Target, a transglutaminase-like domain-containing protein from Flavoberium: MTKDEINLILKRRIKNGDEFNHLIEKPKNQKVKLQSGDTFYSVSIMSKWAKTFYKQVAKLSLILKGNTIKETCDKVHYFLFYDIQYQADGVTQNIRSPANSWFNRRDGIDCKSYSIFASCVLLNLGIKHYIRQIKQPNFNPKQYTHVYVVVPNNQVSGKLEDGYCVIDGTVQSNKEPNYTDKKDVFMSLKLPHIGLNCPAPKKGLKGTPRKTKRSTTIKKSSNQTRERFPF

Starting design, an 84-residue minibinder: RGLNRRLKKTTSKEDGIPTADIEVTDLDTGEVGTATIVADGNIVTLKYYNPDGNLDLTLEVELFDDATDDDRQAIYDFFLDVLQ

Predicted structure:
Amino acid sequence: MTKDEINLILKRRIKNGDEFNHLIEKPKNQKVKLQSGDTFYSVSIMSKWAKTFYKQVAKLSLILKGNTIKETCDKVHYFLFYDIQYQADGVTQNIRSPANSWFNRRDGIDCKSYSIFASCVLLNLGIKHYIRQIKQPNFNPKQYTHVYVVVPNNQVSGKLEDGYCVIDGTVQSNKEPNYTDKKDVFMSLKLPHIGLNCPAPKKGLKGTPRKTKRSTTIKKSSNQTRERFPF
Amino acid sequence: RGLNRRLKKTTSKEDGIPTADIEVTDLDTGEVGTATIVADGNIVTLKYYNPDGNLDLTLEVELFDDATDDDRQAIYDFFLDVLQ
């Protein structure tokens, strides 16, 4: 199926949406262009991108919160489908922040950016979810061709076996598409190194730097030096 | 999910273009790949070469003209997270 054929099927009429502009931060035009390479990185990049920029839709997320997991998922899906246009990516894959997606909503976004937007809303609400990547039987069945969000009904366990909701902003229906293979990436702000049963967020003696600008000098111990990038 | 890697970074500013050269060590295998992060104006680019020397990943982020150095730092930090 060609890019033009996909766009013909998935493009829809969208609402004006200007009433939501004040609920979404101004974009800093952060979109990631994934050049040709290993598709394994795509979902990992999406996960880290969402965790970096989710606060862009903090205020919007409060409007999209329902009284149940299902109501929240339905409100998020309704917003994505009716307020943001679909546009298939070309050879270069574009991975947009939710603010970038919103303020470019009339040009359109694809399944990756819809999934990031949905994930960002859910992160603000403290809702456990997964980014699900699938191989579709009616497209290139040897490649992951579609991505969306699944939200476990059981938020205590976070496990999908007790049922889950789907958020796929590319289609009008919340029904899950058929797939021959899937990969799930768990999404929660309560990551092991910063959240659940872990120490406080400022534990970054190793790994994530907080901010430190240092010149490279003759080292006393080379293996623990952190530096800001010299812009 | 996450990668078990150690990063060793050397930063420079070649002809005014900030560059990080990164040695990426897989702590499970001891294999070593290399990466570069280049911040050329509003375009920040990551390239990662696997231990076999093949280009495995290229990421590019374009920022608006009003981007600050803190905005560029956030992209640099994000690219470091991608490598780990």
């Amino acid at each position: 199926m060609t890019k033009d054929e996909i766009n013909l099927i998935l493009k829809r009429r969208i609402k004006n949406g200007d009433e939501f502009n004040h609920l979404i931060e101004k974009p800093k035009n952060q979109k990631v262009k994934l050049q040709s390479g290993d598709t394994f990185y795509s979902v990992s990049i999406m996960s880290k991108w969402a965790k970096t920029f989710y606060k862009q839709v903090a205020k919007l997320s409060l409007i999209l919160k329902g009284n149940t997991i299902k109501e929240t998922c339905d409100k998020v899906h309704y917003f994505l489908f009716y307020d943001i246009q679909y546009q298939a990516d070309g050879v270069t894959q574009n991975i947009r922040s939710p603010a970038n997606s919103w303020f470019n909503r009339r040009d359109g976004i694809d399944c990756k950016s819809y999934s990031i937007f949905a994930s960002c809303v859910l992160l603000n609400l403290g809702i456990k979810h997964y980014i699900r990547q699938i191989k579709q039987p009616n497209f290139n069945p040897k490649q992951y061709t579609h991505v969306y969000v699944v939200v476990p009904n059981n938020q205590v366990s976070g496990k999908l076996e007790d049922g889950y909701c789907v958020i796929d902003g590319t289609v009008q229906s919340n029904k899950e598409p058929n797939y021959t293979d899937k990969k799930d990436v768990f999404m929660s702000l309560k990551l092991p190194h910063i959240g659940l049963n872990c120490p406080a967020p400022k534990k970054g003696l190793k790994g994530t730097p907080r901010k430190t600008k240092r010149s490279t000098t003759i080292k006393k111990s080379s293996n623990q030096t952190r530096e800001r990038f010299p812009f | 999910r996450g990668l078990n890697r150690r990063l060793k970074k050397t930063t420079s500013k070649e002809d005014g273009i900030p560059t990080a050269d990164i040695e990426v060590t897989d702590l499970d295998t001891g294999e070593v790949g290399t990466a570069t992060i280049v911040a050329d104006g509003n375009i920040v680019t990551l390239k990662y070469y696997n231990p076999d020397g093949n280009l495995d990943l290229t990421l590019e982020v374009e920022l608006f003209d009003d981007a600050t150095d803190d905005d560029r730092q956030a992209i640099y930090d994000f690219f470091l997270d991608v490598l780990q």

The site has three parts. A target strand, V32 to S36, pairs with the binder's fifth strand and is flanked by loops, P27 to K31 and G37 to Y41. A target helix carrying I45, K48, W49, T52 and F53 faces the binder's helix. The target's tail, E227 to F231, lies against both that binder helix and the binder's first three strands.

All structures and binding outcomes here are computed, and none is measured. Each mutant is made from the best design so far, called the reference, and compared with it.

## Mutant 1: E62->N, Y76->D

In this model, E62->N with Y76->D appears to leave the binder far worse at binding the target. In the reference, E62 on the fifth strand only grazes target N29 to K31, while Y76 on the helix rests against target F229. Putting a charge beside that ring may be costly, but the mutant cannot be placed reliably and neither edit is tested alone. Both are dropped.

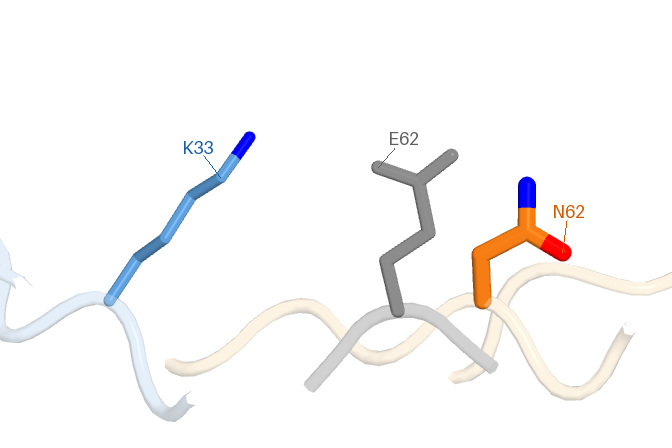
E62->N overlaid on the reference pose near target K33, with the old side chain gray, the new one orange and target residues blue. Only one of the repeated predictions is pictured each time, with dashes for its possible hydrogen bonds; a bond that most other predictions lack is treated as absent in the text.

## Mutant 2: T11->F, K13->F

The variant with T11->F and K13->F is predicted to bind about as tightly as the reference. On the binder's first strand, F11 meets target F229 and P230 just as threonine does, and position 13 stays at the fringe of the tail. The added rings find no new partners, and the reference stands.

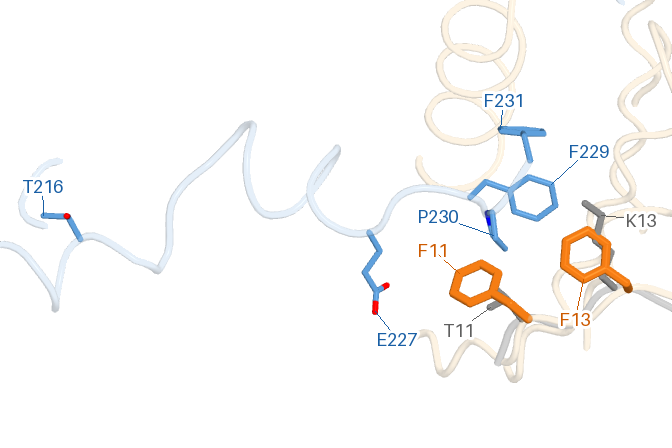
T11->F and K13->F with target T216, E227 and F229 to F231.

## Mutant 3: Q73->I

After Q73->I, the predicted affinity for the target is about the same. Q73, on the binder's helix, lies against target R228 and F231 and hydrogen-bonds to the F229 backbone, whereas isoleucine holds no steady contact. The binder shifts, bringing its V44 onto target F231 and its Y76 onto target P230, which may offset the loss. The edit is not kept.

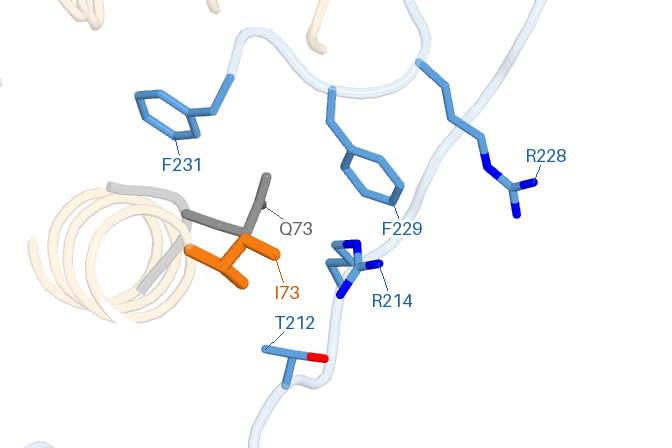
Q73->I with target T212, R214, R228, F229 and F231.

## Mutant 4: A74->I

In this model, A74->I appears to make the binder far better at binding the target. Alanine at this helix position has no steady partner, but isoleucine reaches target F53. The larger, branched side chain probably buries aromatic surface that a methyl group leaves uncovered. Elsewhere, binder K13 gains a hydrogen bond to the backbone of target F231, and binder D77 and L80 engage target R226. This mutant becomes the reference.

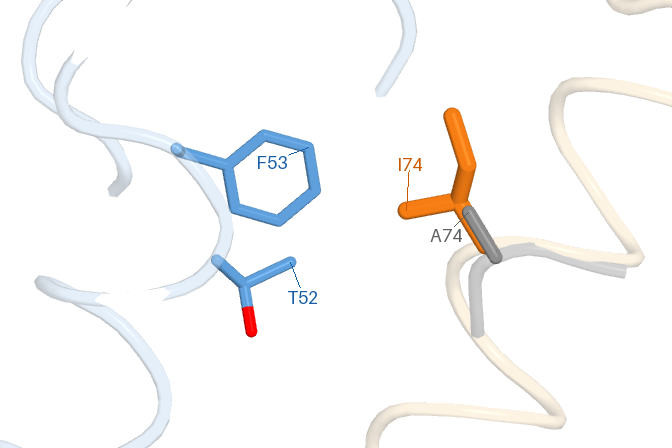
A74->I with target T52 and F53.

## Mutant 5: R5->H, V44->Q

The variant with R5->H and V44->Q is predicted to bind more tightly than the reference. R5, on the binder's first strand, brushes target Y41, while histidine has no steady contact. On the fourth strand, Q44 reaches target F231, which valine does not. The pose shifts, and binder Q73 adds a hydrogen bond to the backbone of target E227. Neither edit can be credited alone, and both are carried forward.

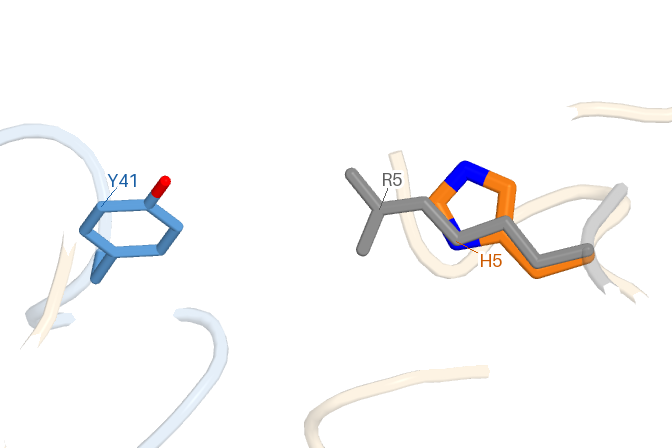
R5->H with target Y41.

## Mutant 6: R1->M

After R1->M, the computed affinity is essentially unchanged. Neither arginine nor methionine holds a contact from the binder's N-terminal loop, so the lost charge seems to matter little, although the pose moves. R1 stays.

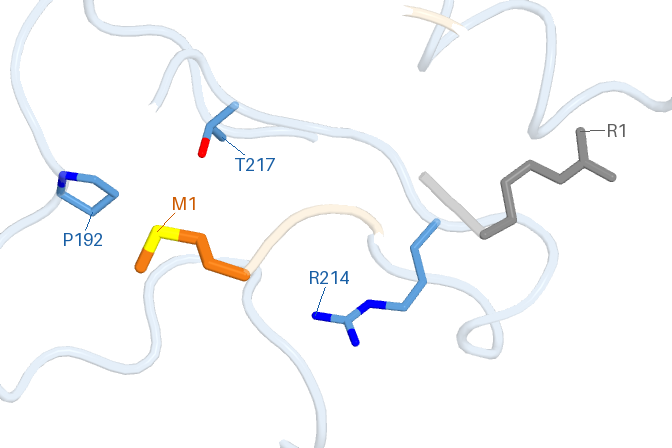
R1->M with target P192, R214 and T217, the reference binder overlaid on the new pose.

## Mutant 7: Y76->M

In this model, Y76->M appears to leave the binder no better or worse at binding the target. Methionine keeps tyrosine's contact with target F229 and adds F231, while the shifted binder gives up tail contacts from its P18, Q44 and Q73. A flexible nonpolar side chain can apparently stand in for the ring. The reference keeps Y76.

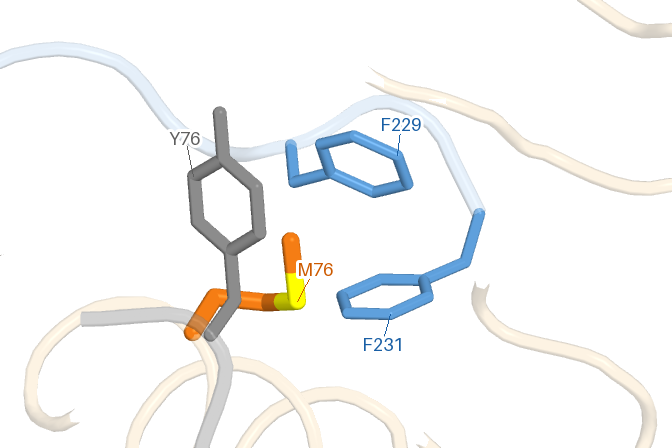
Y76->M with target F229 and F231.

## Mutant 8: A39->M, I75->S

The variant with A39->M and I75->S is predicted to bind less tightly than the reference. On the third strand, M39 adds target F229 to alanine's contact with F231. On the helix, I75 sits against target W49 and F53, and serine holds neither. Losing nonpolar cover over those rings is a plausible cause, but the pose shifts and the edits are not separated. Neither is kept.

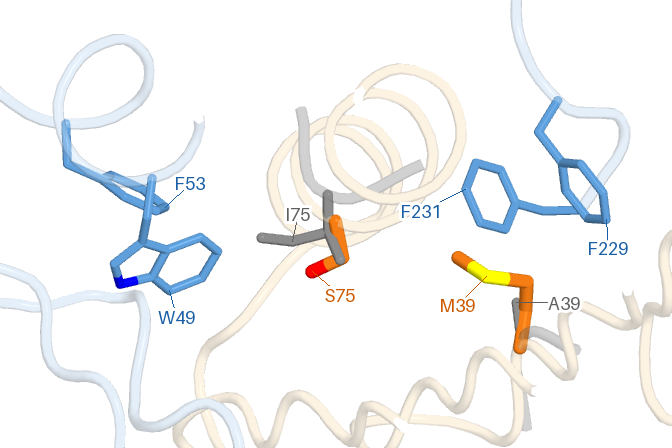
A39->M and I75->S with target W49, F53, F229 and F231.

## Mutant 9: F78->V, D81->Q

After F78->V and D81->Q, the predicted affinity is lower. F78, on the binder's helix, spans target V32, I45, K48 and W49, bridging the target's strand and helix. Valine touches only W49 and T52. Binder Q81 lies against target K48 as aspartate does, so the missing ring is the likelier cause, though the change in charge may contribute. Both edits are dropped.

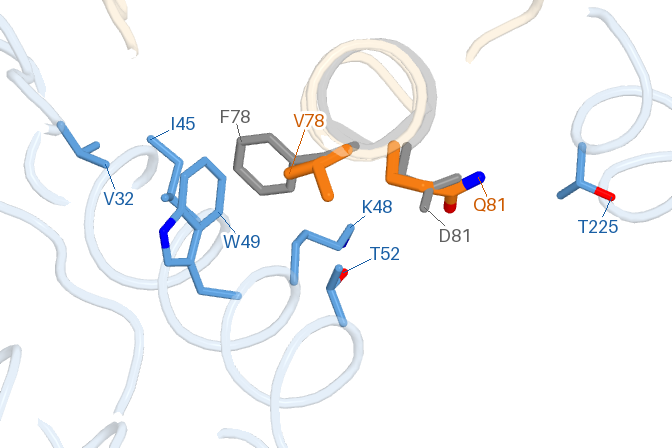
F78->V and D81->Q with target V32, I45, K48, W49, T52 and T225.

## Mutant 10: F78->M

In this model, F78->M appears to leave the binder far worse at binding the target. Methionine settles on target W49, T52 and F53, abandoning V32, I45 and K48. As the pose shifts, binder L59 loses target V32 and binder I75 loses target W49. Both methionine and valine are nonpolar, which suggests that this position depends on the broad, flat shape of the ring. F78 stays.

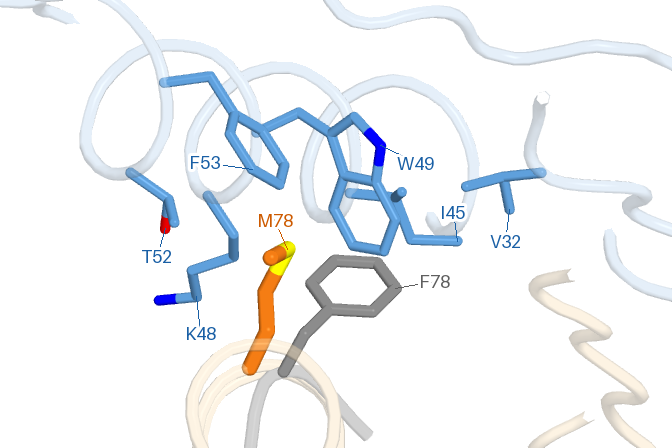
F78->M with target V32, I45, K48, W49, T52 and F53.

## Mutant 11: P18->K

The P18->K variant is expected to bind about as tightly as the reference. P18, on the binder's second strand, touches target F229, P230 and F231. Lysine keeps both rings, presumably through its aliphatic stem, and hydrogen-bonds to the P230 backbone. Losses elsewhere, including binder D56's hold on target Y41, may cancel any gain. The edit is not kept.

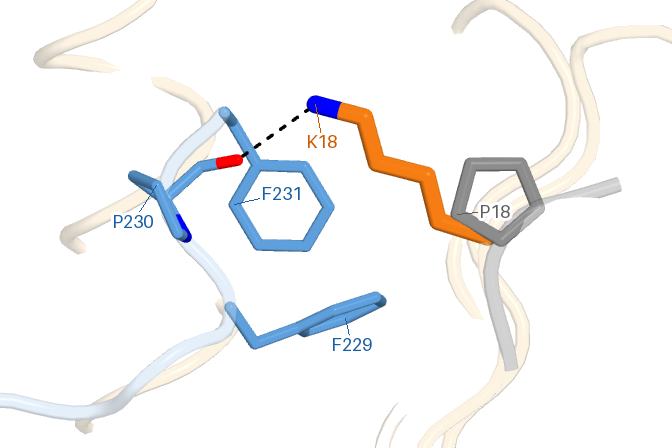
P18->K with target F229, P230 and F231.

## Mutant 12: P18->A

After P18->A, the modelled affinity is about the same. Alanine retains only target F229, while binder K13 picks up a hydrogen bond to the backbone of target F231. With both a long and a short replacement tolerated, proline's wider contact seems dispensable. The reference is unchanged.

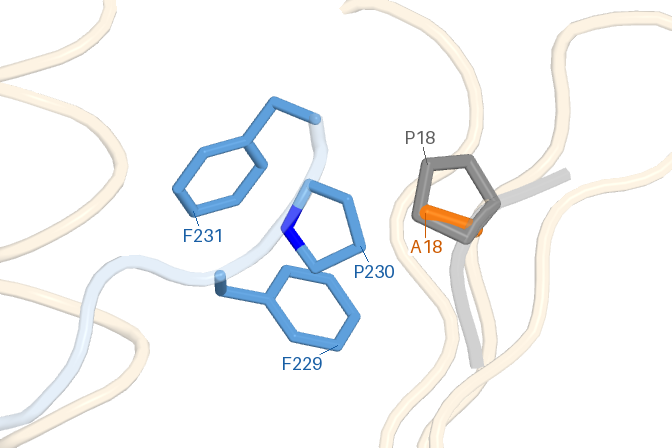
P18->A with target F229, P230 and F231.

## Mutant 13: Q73->F

In this model, Q73->F appears to make the binder far worse at binding the target. Glutamine hydrogen-bonds to the backbone of target E227 and F229, which a phenyl ring cannot do. Yet isoleucine is tolerated in the starting design, so the ring's bulk may matter more than the lost bonds. The mutant has no reliable pose to confirm this. Q73 stays.

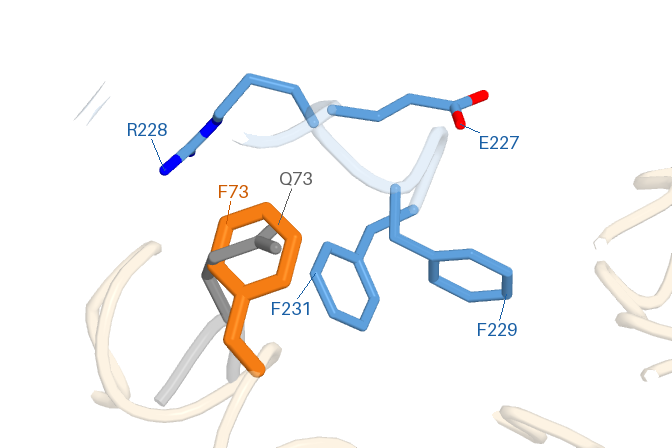
Q73->F overlaid on the reference pose, with target E227, R228, F229 and F231.

## Mutant 14: R1->E

The R1->E variant is predicted to bind about as tightly as the reference. Arginine has no steady partner here, and glutamate only skims target K203. The binder's terminus seems too loosely engaged for a charge reversal to register, and the edit is dropped.

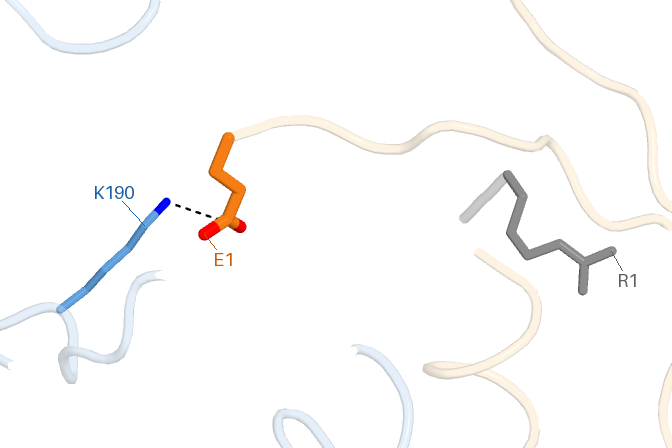
R1->E with target K190, the reference binder overlaid on the new pose.

## Mutant 15: T11->I

After T11->I, the predicted affinity is about the same. The pose shifts, but isoleucine lies against target F229 and P230 as threonine does. As with phenylalanine earlier, a more hydrophobic side chain here brings no evident benefit. T11 stays.

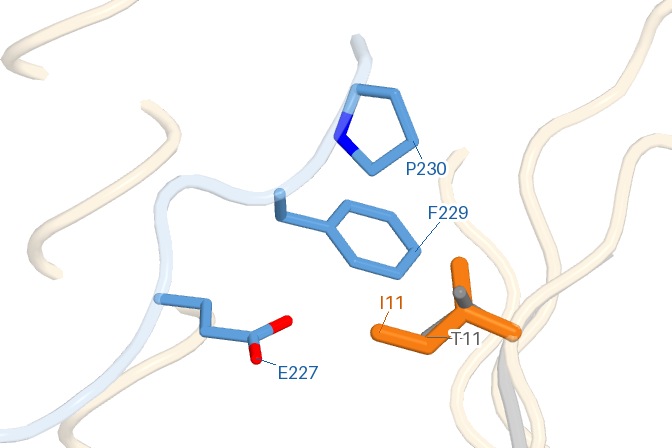
T11->I with target E227, F229 and P230.

## Mutant 16: L63->F

In this model, L63->F appears to leave the binder better at binding the target. At the end of the fifth strand, leucine only grazes target K28 and N29, whereas the ring rests on N29. The binder also resettles: its H5 meets target F40, its Y48 meets target T39 and F40, its D56 leaves target Y41, and its Q44 leaves target F231. The gain may owe as much to this rearrangement as to the ring's own contact. This mutant becomes the reference.

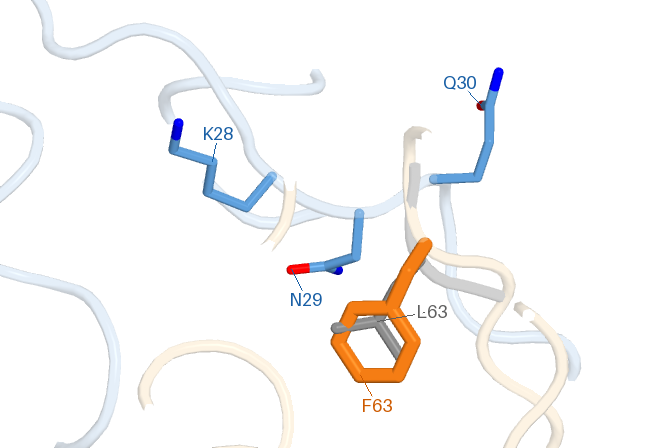
L63->F with target K28, N29 and Q30.

## Mutant 17: D56->Q

The D56->Q variant is predicted to bind less tightly than the reference. D56, on the binder's fifth strand, now pairs backbones with target G37 and hydrogen-bonds to T39 and to the backbone of D38 and T39. Glutamine keeps only a bond to T39, and binder H5 and Y48 lose their contacts with that loop. A short carboxylate probably fits the loop's hydrogen-bond donors better than a longer amide. D56 stays.

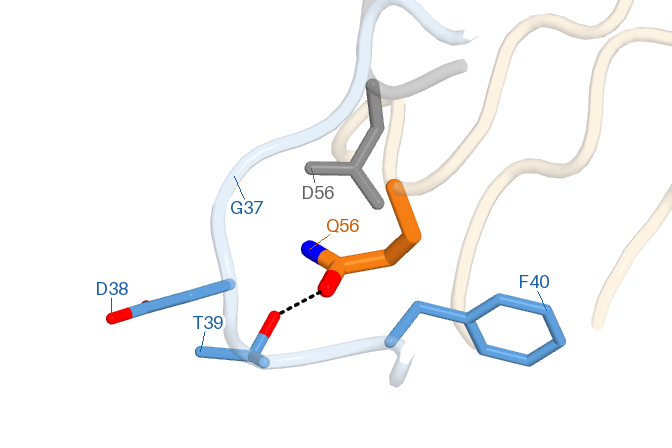
D56->Q with target G37, D38, T39 and F40.

## What the target favors

The best design carries A74->I, R5->H, V44->Q and L63->F, and is predicted to bind far more tightly than the start, with a confidently modelled interface.

Its sequence: RGLNHRLKKTTSKEDGIPTADIEVTDLDTGEVGTATIVADGNIQTLKYYNPDGNLDLTLEVEFFDDATDDDRQIIYDFFLDVLQ

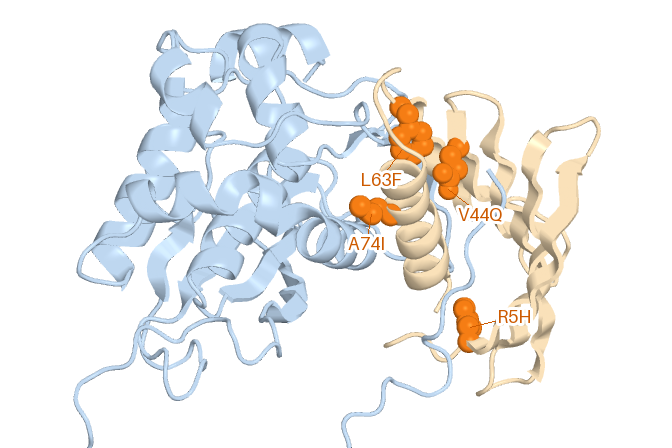
The final complex, with the target pale blue, the binder pale orange and side chains that differ from the start as orange spheres.

The predictions favor a binder helix that covers the target's W49 and F53 with substantial nonpolar side chains. The clearest evidence is for isoleucine at binder position 74 and phenylalanine at 78. Isoleucine at 75 probably belongs with them, though it is only tested in a paired edit.

They also favor a binder strand that pairs with the target's backbone through D56, T58, E60 and E62. At one end, aspartate at 56 suits the target's G37 to T39 loop, and at the other, phenylalanine at 63 suits target N29.

Along the target's tail, binder Q73 supplies hydrogen bonds, though isoleucine is tolerated in the starting design, and position 76 accepts tyrosine or methionine against target F229. Binder H5 and Q44 are favored as a pair, with their separate roles unresolved. Positions 1, 11, 13 and 18 tolerate the replacements tried without gaining from them.

The predictions argue against removing the ring at binder position 78, adding one at 73 or replacing D56 with glutamine. Less certainly, they also argue against a small polar side chain at 75 or an acidic one at 76.